# Reading a nanobody interface, mutation by mutation

The surface this nanobody covers is a patch of strands and loops where nonpolar side chains lie among acidic ones. It belongs to the target, a Suppressor of fused domain protein from Loktanella sp. IMCC34160.

Target sequence: MLPVIRQEGTEFMDLAAIRKIREKDVYPELFGEANRPPFKLQQEVFGAFGDVEVDAHWLEFQICEFKPTAERASWLYVTSGYSDPQGVDPADYNPNGESGVGVEFFLETEEKADWAIMRLQSLLAYDLLLADGQVDGEPLAFHDVIPLNHPVDGNDRCQIMNMVMIPPERPPEAFSLPSGNVMLAGFVGITNAERDFAAQFGMEHLTDKLRAAEACPVTLPKRESVV

Starting nanobody (VHH, 123 residues): QVQLQESGGGLVQAGGSLRVSCAASGRTFTLAAIAWFRQAPGKEREFLAAMRLVRGPKYGDSVRGRFTISRDYAKNSVDLQLDGLRPEDTAVYYCAAILSGRGLTDPEKYNYWGQGTQVTVSS

The two are predicted to dock like this:
């Protein structure tokens, strides 16, 4: 009797293979045509947080840029790295569980936007430092407001001074990798007045107003406050 | 609409294991954090674990290492594996959903609750 070799593709599903599947198969299927090559998380981004230690594997995280599609009129920027099954033997993958941290961040814009790449890089760096314990606080959760302390796009007239982590407004809310499932976490820009409104009246009331004004999930640097 | 249904409770001997499951309907599975609580007779509801939408599991102090929470995307469920059960673990086990990402250990913050499933651990 010959021994049974249980190689249902797991030996070919190392970290590099997972990254390739996510970036070359899954992301294009979900988000459409990529525009520019992915942008790596840069060590310089961490400088904004003071004297911190940067783990080398964080610098392998990427921001992927996707063009509008027939179904999505916006540009989409999505992270690639949080869902890496870092340090997990492929034989131990659980397809019904989470891959890596189990999340990737995204942000939508009306037009191609270098600032969106910079904002996602900053949000990744901040969240990584929170999770590593180098910055006080807990890792980001839905409905958290992150003050930027500057206009989102660098324009002095822009009133968008904060980012909010929100659940996706429309599918896909999640996707699958051979290593497990991944939730998508969106970010939308809001004004200081909107931040204050949400603190007083609740984030669900703010997001209702933003949806009514078509100011969510796409970040609109030129818009006025809805409150 | 949020609907939660627990299953998997029952009678088990001390040292044994059970798996309780919380099936979520609609968009609850992707829009809410889902937690497990328990309530023994005459006691307050106790936080056991939550599956956060972002960052995965959060555990209560009393069950760390014995209970494991997981999300099953195939069944749209959040499951709690109960290992090393003791008679003092006897309680009604409830799943609950909260739309906020904060306040996960406070039962008063949860807007949606299942009917509960009885877990009984004999000595």
């Amino acid at each position: 009797m010959l021994p049974v070799i249980r190689q249902e593709g797991t030996e070919f599903m190392d970290l590099a293979a997972i990254r390739k599947i996510r970036e070359k198969d899954v992301y294009p299927e979900l988000f459409g045509e990529a525009n520019r090559p992915p942008f790596k998380l840069q060590q310089e981004v961490f400088g904004a947080f003071g004297d911190v230690e940067v783990d080398a594997h964080w610098l392998e995280f990427q921001i992927c840029e996707f063009k509008p599609t027939a179904e999505r009129a916006s540009w989409l920027y999505v992270t690639s790295g949080y869902s890496d099954p870092q340090g997990v033997d492929p034989a131990d993958y659980n397809p019904n569980g989470e891959s890596g941290v189990g999340v990737e961040f995204f942000l939508e814009t009306e037009e191609k936007a270098d600032w969106a790449i910079m904002r996602l890089q900053s949000l990744l760096a901040y969240d990584l430092l929170l999770a590593d314990g180098q910055v006080d606080g807990e890792p980001l959760a839905f409905h958290d407001v992150i003050p930027l302390n500057h206009p989102v796009d660098g324009n002095d007239r822009c009133q968008i001074m904060n980012m909010v982590m929100i659940p996706p407004e429309r599918p896909p809310e999640a996707f699958s990798l051979p290593s497990g499932n991944v939730m998508l976490a969106g970010f939308v820009g809001i004004t200081n007045a909107e931040r204050d409104f949400a603190a007083q009246f609740g984030m669900e009331h703010l997001t209702d107003k933003l949806r009514a004004a078509e100011a969510c999930p796409v970040t609109l640097p030129k818009r006025e406050s809805v409150v | 609409q949020v609907q939660l249904q627990e299953s998997g409770g029952g009678l088990v001997q001390a040292g044994g294991s059970l798996r309780v499951s919380c099936a979520a309907s609609g968009r609850t599975f992707t829009l809410a954090a889902i937690a497990w609580f328990r309530q023994a007779p005459g006691k307050e509801r106790e936080f056991l674990a939550a599956m956060r939408l972002v960052r995965g599991p959060k555990y209560g102090d009393s069950v760390r290492g014995r209970f494991t929470i997981s999300r099953d995307y195939a069944k749209n469920s959040v499951d709690l594996q109960l290992d090393g059960l003791r008679p003092e673990d006897t309680a009604v086990y409830y799943c609950a959903a909260i739309l906020s990402g904060r306040g996960l250990t406070d039962p008063e913050k949860y807007n949606y609750w299942g009917q509960g499933t009885q877990v009984t651990v004999s000595s």

All structures and binding changes here come from a computer model's assessment of predicted interfaces, and none is measured. Numbering runs sequentially along each chain and follows no antibody scheme.

At the start, the binder's CDR1 loop meets the target around P167, P168 and E173. CDR2 covers target V103, F142 and M183, while CDR3 forms salt bridges with target E138 and D144. Each design is compared with the parent sequence, meaning the best one so far.

## 1. G101I

Binder G101, in CDR3, only grazes target A141 and F142. Which way does binding move when it becomes isoleucine?

Downward, by prediction, so the parent sequence stays. The model cannot place this design reliably, leaving no new contacts to inspect. A branched side chain may crowd the loop or restrict a backbone shape that glycine allows.

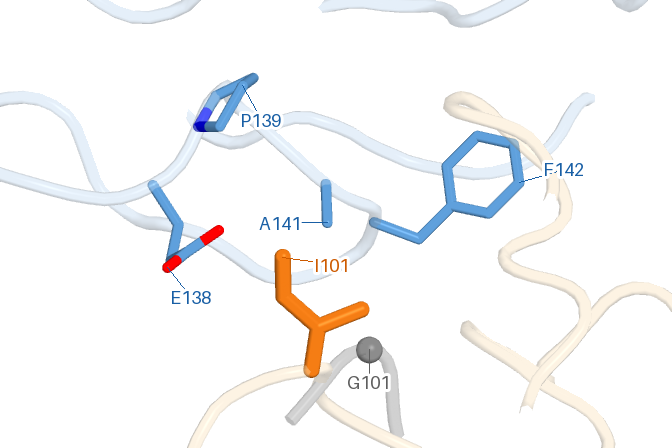
G101I, with the old residue in gray, the new side chain in orange, and target E138, P139, A141 and F142 in blue. Throughout, dashed lines are the polar contacts of just the one model drawn; only those that persist from model to model count as bonds in the text.

## 2. G101W

The same glycine, at the edge of target A141 and F142, now becomes tryptophan. Would one anticipate weaker binding than with the parent sequence?

Yes, weaker binding is predicted, and glycine stays. Again no dependable pose emerges. Isoleucine and tryptophan differ greatly in shape, which suggests that the trouble lies in giving up glycine's small size or flexibility.

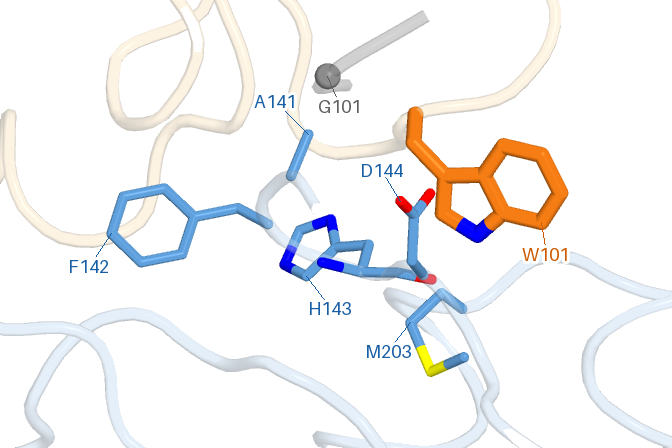
G101W beside target A141, F142, H143, D144 and M203.

## 3. V54Y and R55M

In CDR2, binder V54 rests against target V103 and F142, while binder R55 forms a salt bridge with target D127 and leans on P139. Do tyrosine at 54 and methionine at 55 together favor or disfavor complex formation?

They disfavor it in the model, and neither is kept. The binder's placement becomes uncertain. Tyrosine could be too large for valine's nonpolar niche, and methionine cannot form a salt bridge, but the two effects cannot be separated.

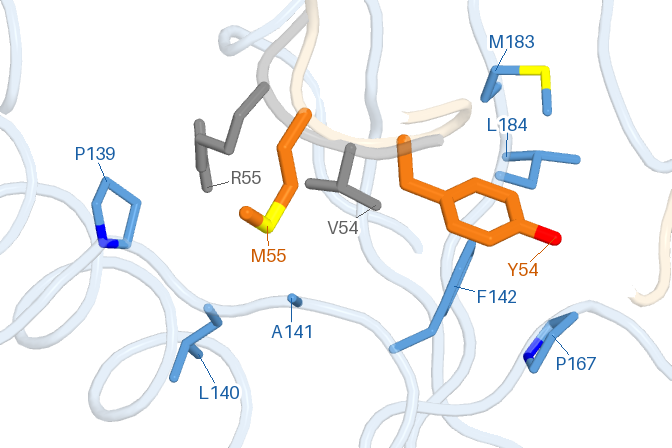
V54Y and R55M laid onto the parent's pose, with target P139, L140, A141, F142, P167, M183 and L184.

## 4. A32S

Binder A32, in CDR1, has no lasting contact with the target. What is the verdict on serine here?

Beneficial for predicted binding, and A32S enters the parent sequence. S32 hydrogen-bonds to the backbone of target F142, and elsewhere binder R27 gains a salt bridge with target D208. Serine probably suits the spot because it offers the target backbone a polar partner while adding little bulk.

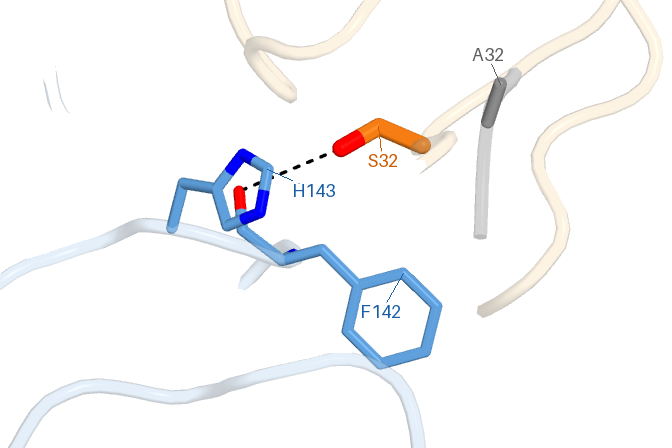
A32S near target F142 and H143, with the old binder laid onto the new pose.

## 5. L53F

In the parent sequence, binder L53 of CDR2 lies against target F142. What would you predict for target engagement with phenylalanine in its place?

Probably stronger engagement, says the model, and L53F is carried forward. F53 now sits against target M183. Aromatic rings pair well with methionine's flexible, sulfur-containing side chain, which may explain the gain.

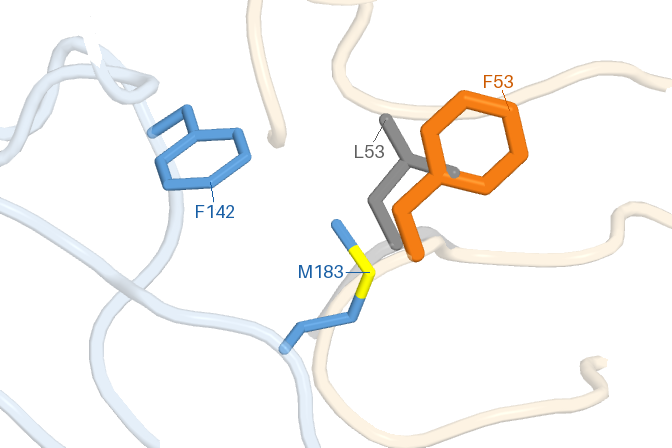
L53F with target F142 and M183.

## 6. R55P

Binder R55 pairs with the charge of target D127, touches P139 and hydrogen-bonds to the backbone of L140. Is binding preserved with proline here?

No, predicted binding is reduced, and the parent sequence is unchanged. P55 nestles against target P139 and A141 but makes neither of arginine's polar bonds.

Other contacts rearrange too. Binder S32 trades its packing against target F142 for a hydrogen bond to H143, binder R52 gains a salt bridge with target E138, and binder F53 reaches target F142. Binder G101 and R102 lose their hydrogen bonds to the backbone of target F142 and P139, respectively. In this setting, the losses appear to outweigh the gains.

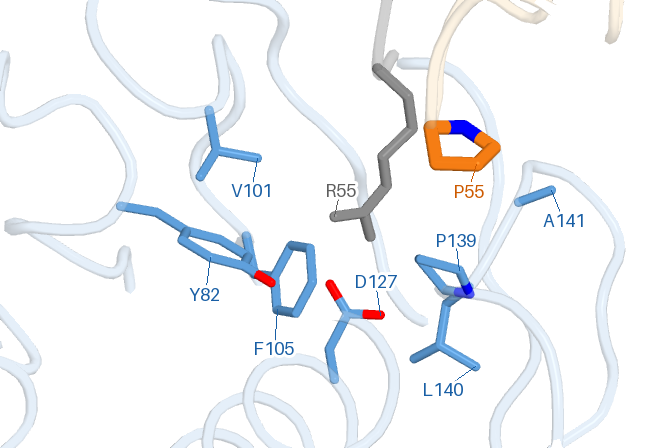
R55P among target Y82, V101, F105, D127, P139, L140 and A141.

## 7. M51L

Binder M51, in CDR2, makes no consistent contact with the target. In which direction does binding move with leucine?

Downward, as computed, so methionine stays. L51 does not engage the target either, although binder framework residue R71 gains a salt bridge with target E173. The contacts do not explain the decline.

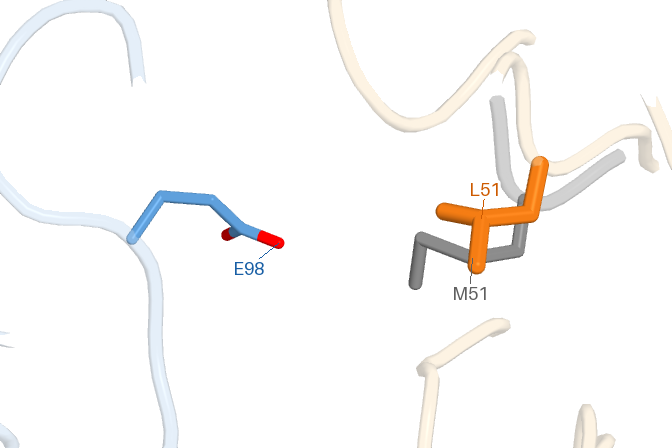
M51L shown with target E98.

## 8. S32K

Binder S32 sits against target F142 in the parent sequence. Would one anticipate that a design with lysine here binds less well?

Yes, far weaker binding is predicted, and serine remains. The model finds no convincing arrangement of the complex. Since alanine and serine both fit, a long, charged side chain probably lacks room so close to the target.

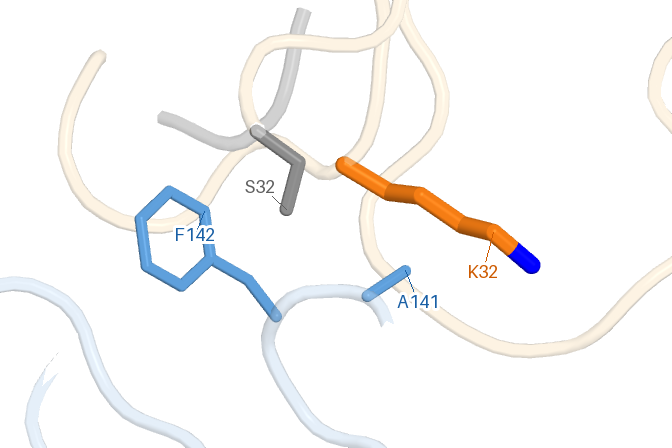
S32K next to target A141 and F142.

## 9. T30R and R55P

Binder T30, in CDR1, just brushes target P167, while binder R55 holds target D127, P139 and the L140 backbone. Is complex formation favored or disfavored by arginine at 30 together with proline at 55?

Favored, according to the prediction, and both mutations join the parent sequence. The pose shifts. R30 forms a salt bridge with target E169 and lies against target R211, despite their like charges. P55 again meets target P139 and A141. Binder F29 gains contact with target E169, R170 and P171, while binder L99 leaves target E204 and binder G101 loses its backbone bond to target F142. A like-charge approach between binder R27 and target R211 also disappears.

R55P alone is unfavorable on the same parent sequence, so adding T30R makes the difference, plausibly by anchoring CDR1 in the new pose. Whether proline helps once R30 is present is untested.

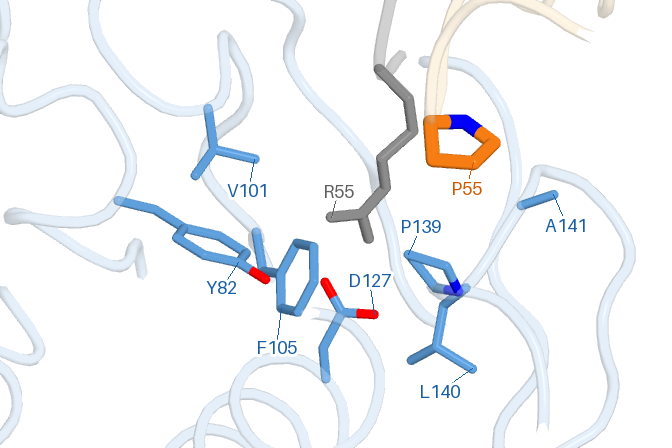
The R55P mutation of this pair, with target Y82, V101, F105, D127, P139, L140 and A141.

## 10. R30M

Binder R30 pairs with target E169 and rests on target R211. What is the verdict on methionine?

Strongly detrimental to predicted binding, so arginine stays. M30 only skims target H143 and P167. Binder F29 loses target R170 and P171, and binder F53 loses target M183, although the backbone of binder L99 gains a hydrogen bond to target H143. Methionine offers length without charge, so the salt bridge is likely an important part of what holds this pose.

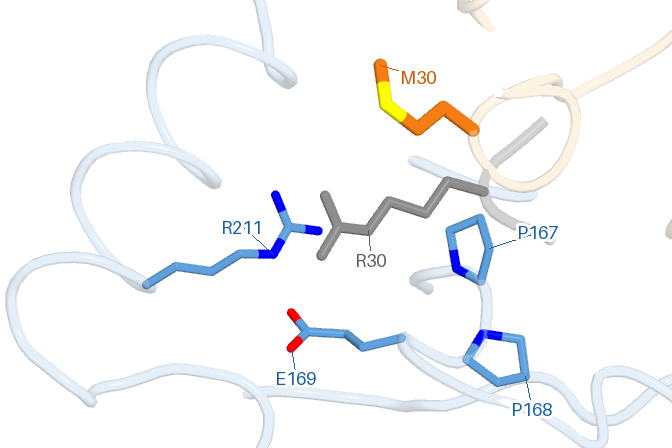
R30M with target P167, P168, E169 and R211.

## 11. F29K and S32Q

Binder F29, in CDR1, spreads across target E169, R170, P171 and E173, and binder S32 touches target F142. What consequence would you predict from lysine at 29 and glutamine at 32?

Much weaker engagement is expected, and both mutations are dropped. No trustworthy pose results. Lysine gives up a broad aromatic face, and glutamine may overfill serine's place, but neither can be blamed individually.

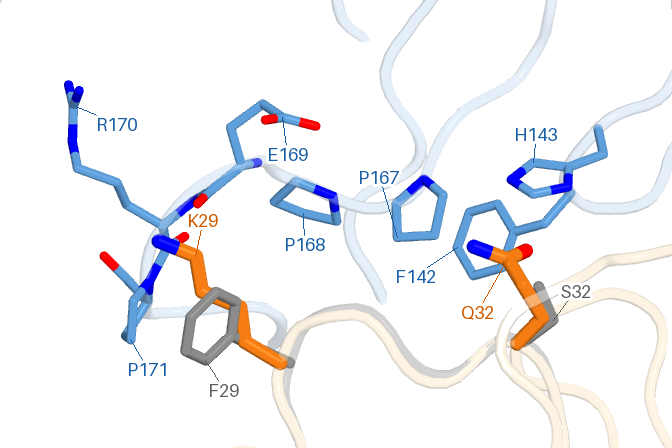
F29K and S32Q laid onto the parent's pose, with target F142, H143 and P167 through P171.

## 12. G101N

Binder G101 now hydrogen-bonds through its backbone to target H143. Is binding preserved with asparagine?

No, it is reduced in the model, and glycine is retained. N101 hydrogen-bonds to target D144 and the F142 backbone and presses against H143. Meanwhile, binder F29 loses its hold on target E169, R170 and P171. Making room for a side chain at 101 may disturb the fit of CDR1, so that local gains carry a larger cost elsewhere.

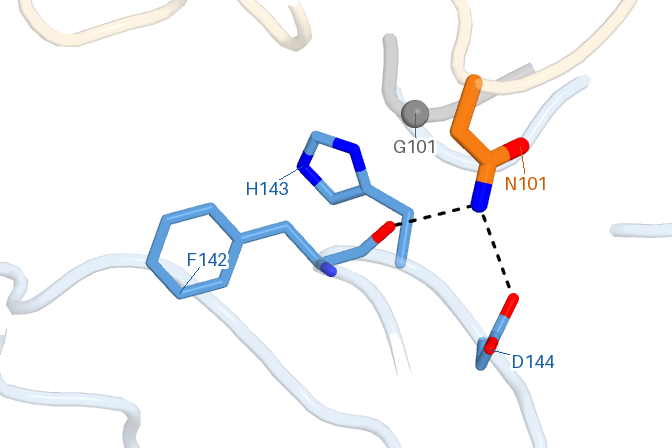
G101N beside target F142, H143 and D144.

## 13. R27Y

In the current pose, binder R27 of CDR1 has no regular partner on the target. Which way does binding move with tyrosine?

Upward, by prediction, and R27Y is carried forward. Y27 makes only glancing contact with target E169, which binder F29 ceases to touch. These small changes offer no clear explanation for the gain.

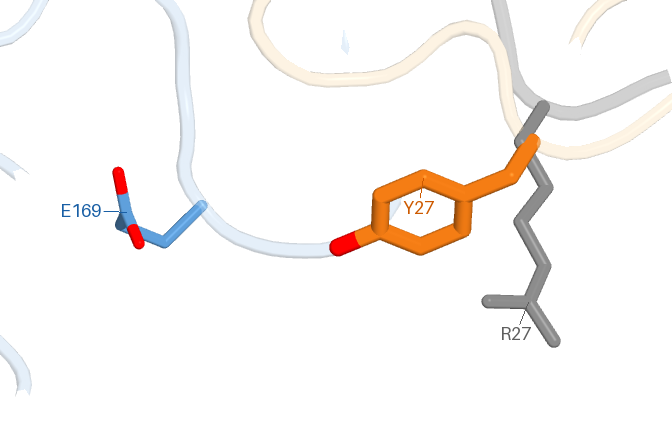
R27Y near target E169.

## 14. R30S

Binder R30 still forms its salt bridge with target E169 and lies along target R211. Would one anticipate poorer binding with serine?

Yes, much poorer binding is predicted, and arginine stays. As with methionine, S30 lightly contacts target H143 and P167, and the backbone of binder L99 bonds to target H143. A long nonpolar replacement and a short polar one fare similarly, supporting the inference that this position needs a positive charge able to reach target E169.

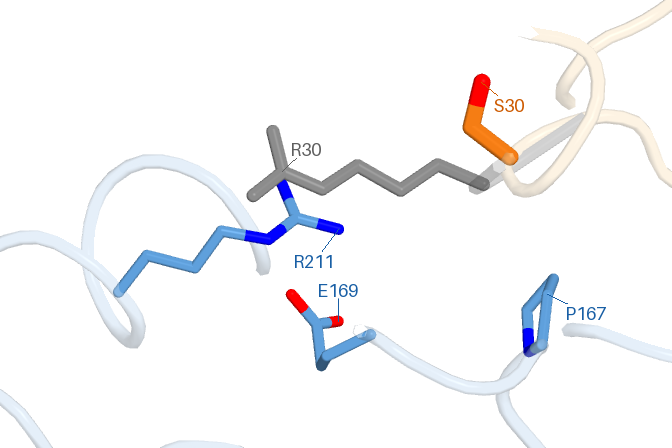
R30S with target P167, E169 and R211.

## What this target wants from a binder

The best design overall is design 13, which carries R27Y, T30R, A32S, L53F and R55P. It is predicted to bind far better than the start, and its interface is modeled with confidence.

Final sequence: QVQLQESGGGLVQAGGSLRVSCAASGYTFRLSAIAWFRQAPGKEREFLAAMRFVPGPKYGDSVRGRFTISRDYAKNSVDLQLDGLRPEDTAVYYCAAILSGRGLTDPEKYNYWGQGTQVTVSS

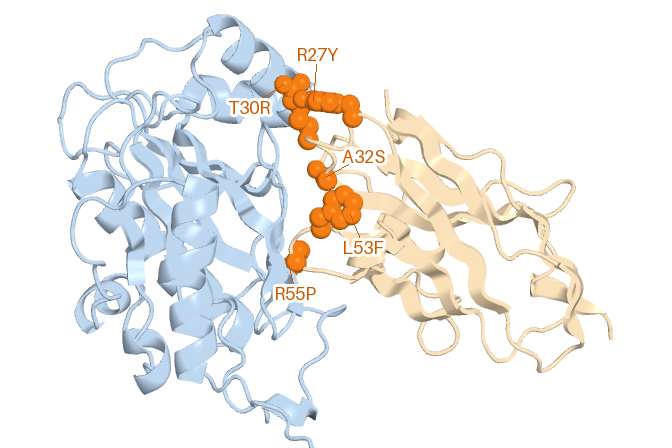
The whole final complex, with the target in pale blue, the binder in pale orange, and side chains that differ from the start as orange spheres.

In CDR1, the predictions favor arginine at 30, paired with target E169, and a small serine at 32. Binder F29 supplies an aromatic face against target R170, P171 and E173, and binder T28 hydrogen-bonds to E173. Tyrosine at 27 is preferred to arginine for reasons that remain unclear.

In CDR2, the favored design offers compact nonpolar side chains: V54 against target V103, F142 and M165, and P55 against target P139, L140 and A141. Binder R52 adds a salt bridge with target E138. Methionine at 51 and phenylalanine at 53 are each preferred to leucine, although neither has a steady target contact in the final model.

In CDR3, the predictions favor glycine at 101, whose backbone bonds to target H143. Binder framework residues D72, Y73 and A74, never mutated here, hydrogen-bond to target N96, and Y73 also engages target E98 and N181.

The predictions argue against neutral residues at 30, long side chains at 32, replacing G101, and proline at 55 without R30. They also disfavor the designs that replace F29 or V54, though each of those mutations comes only as part of a pair.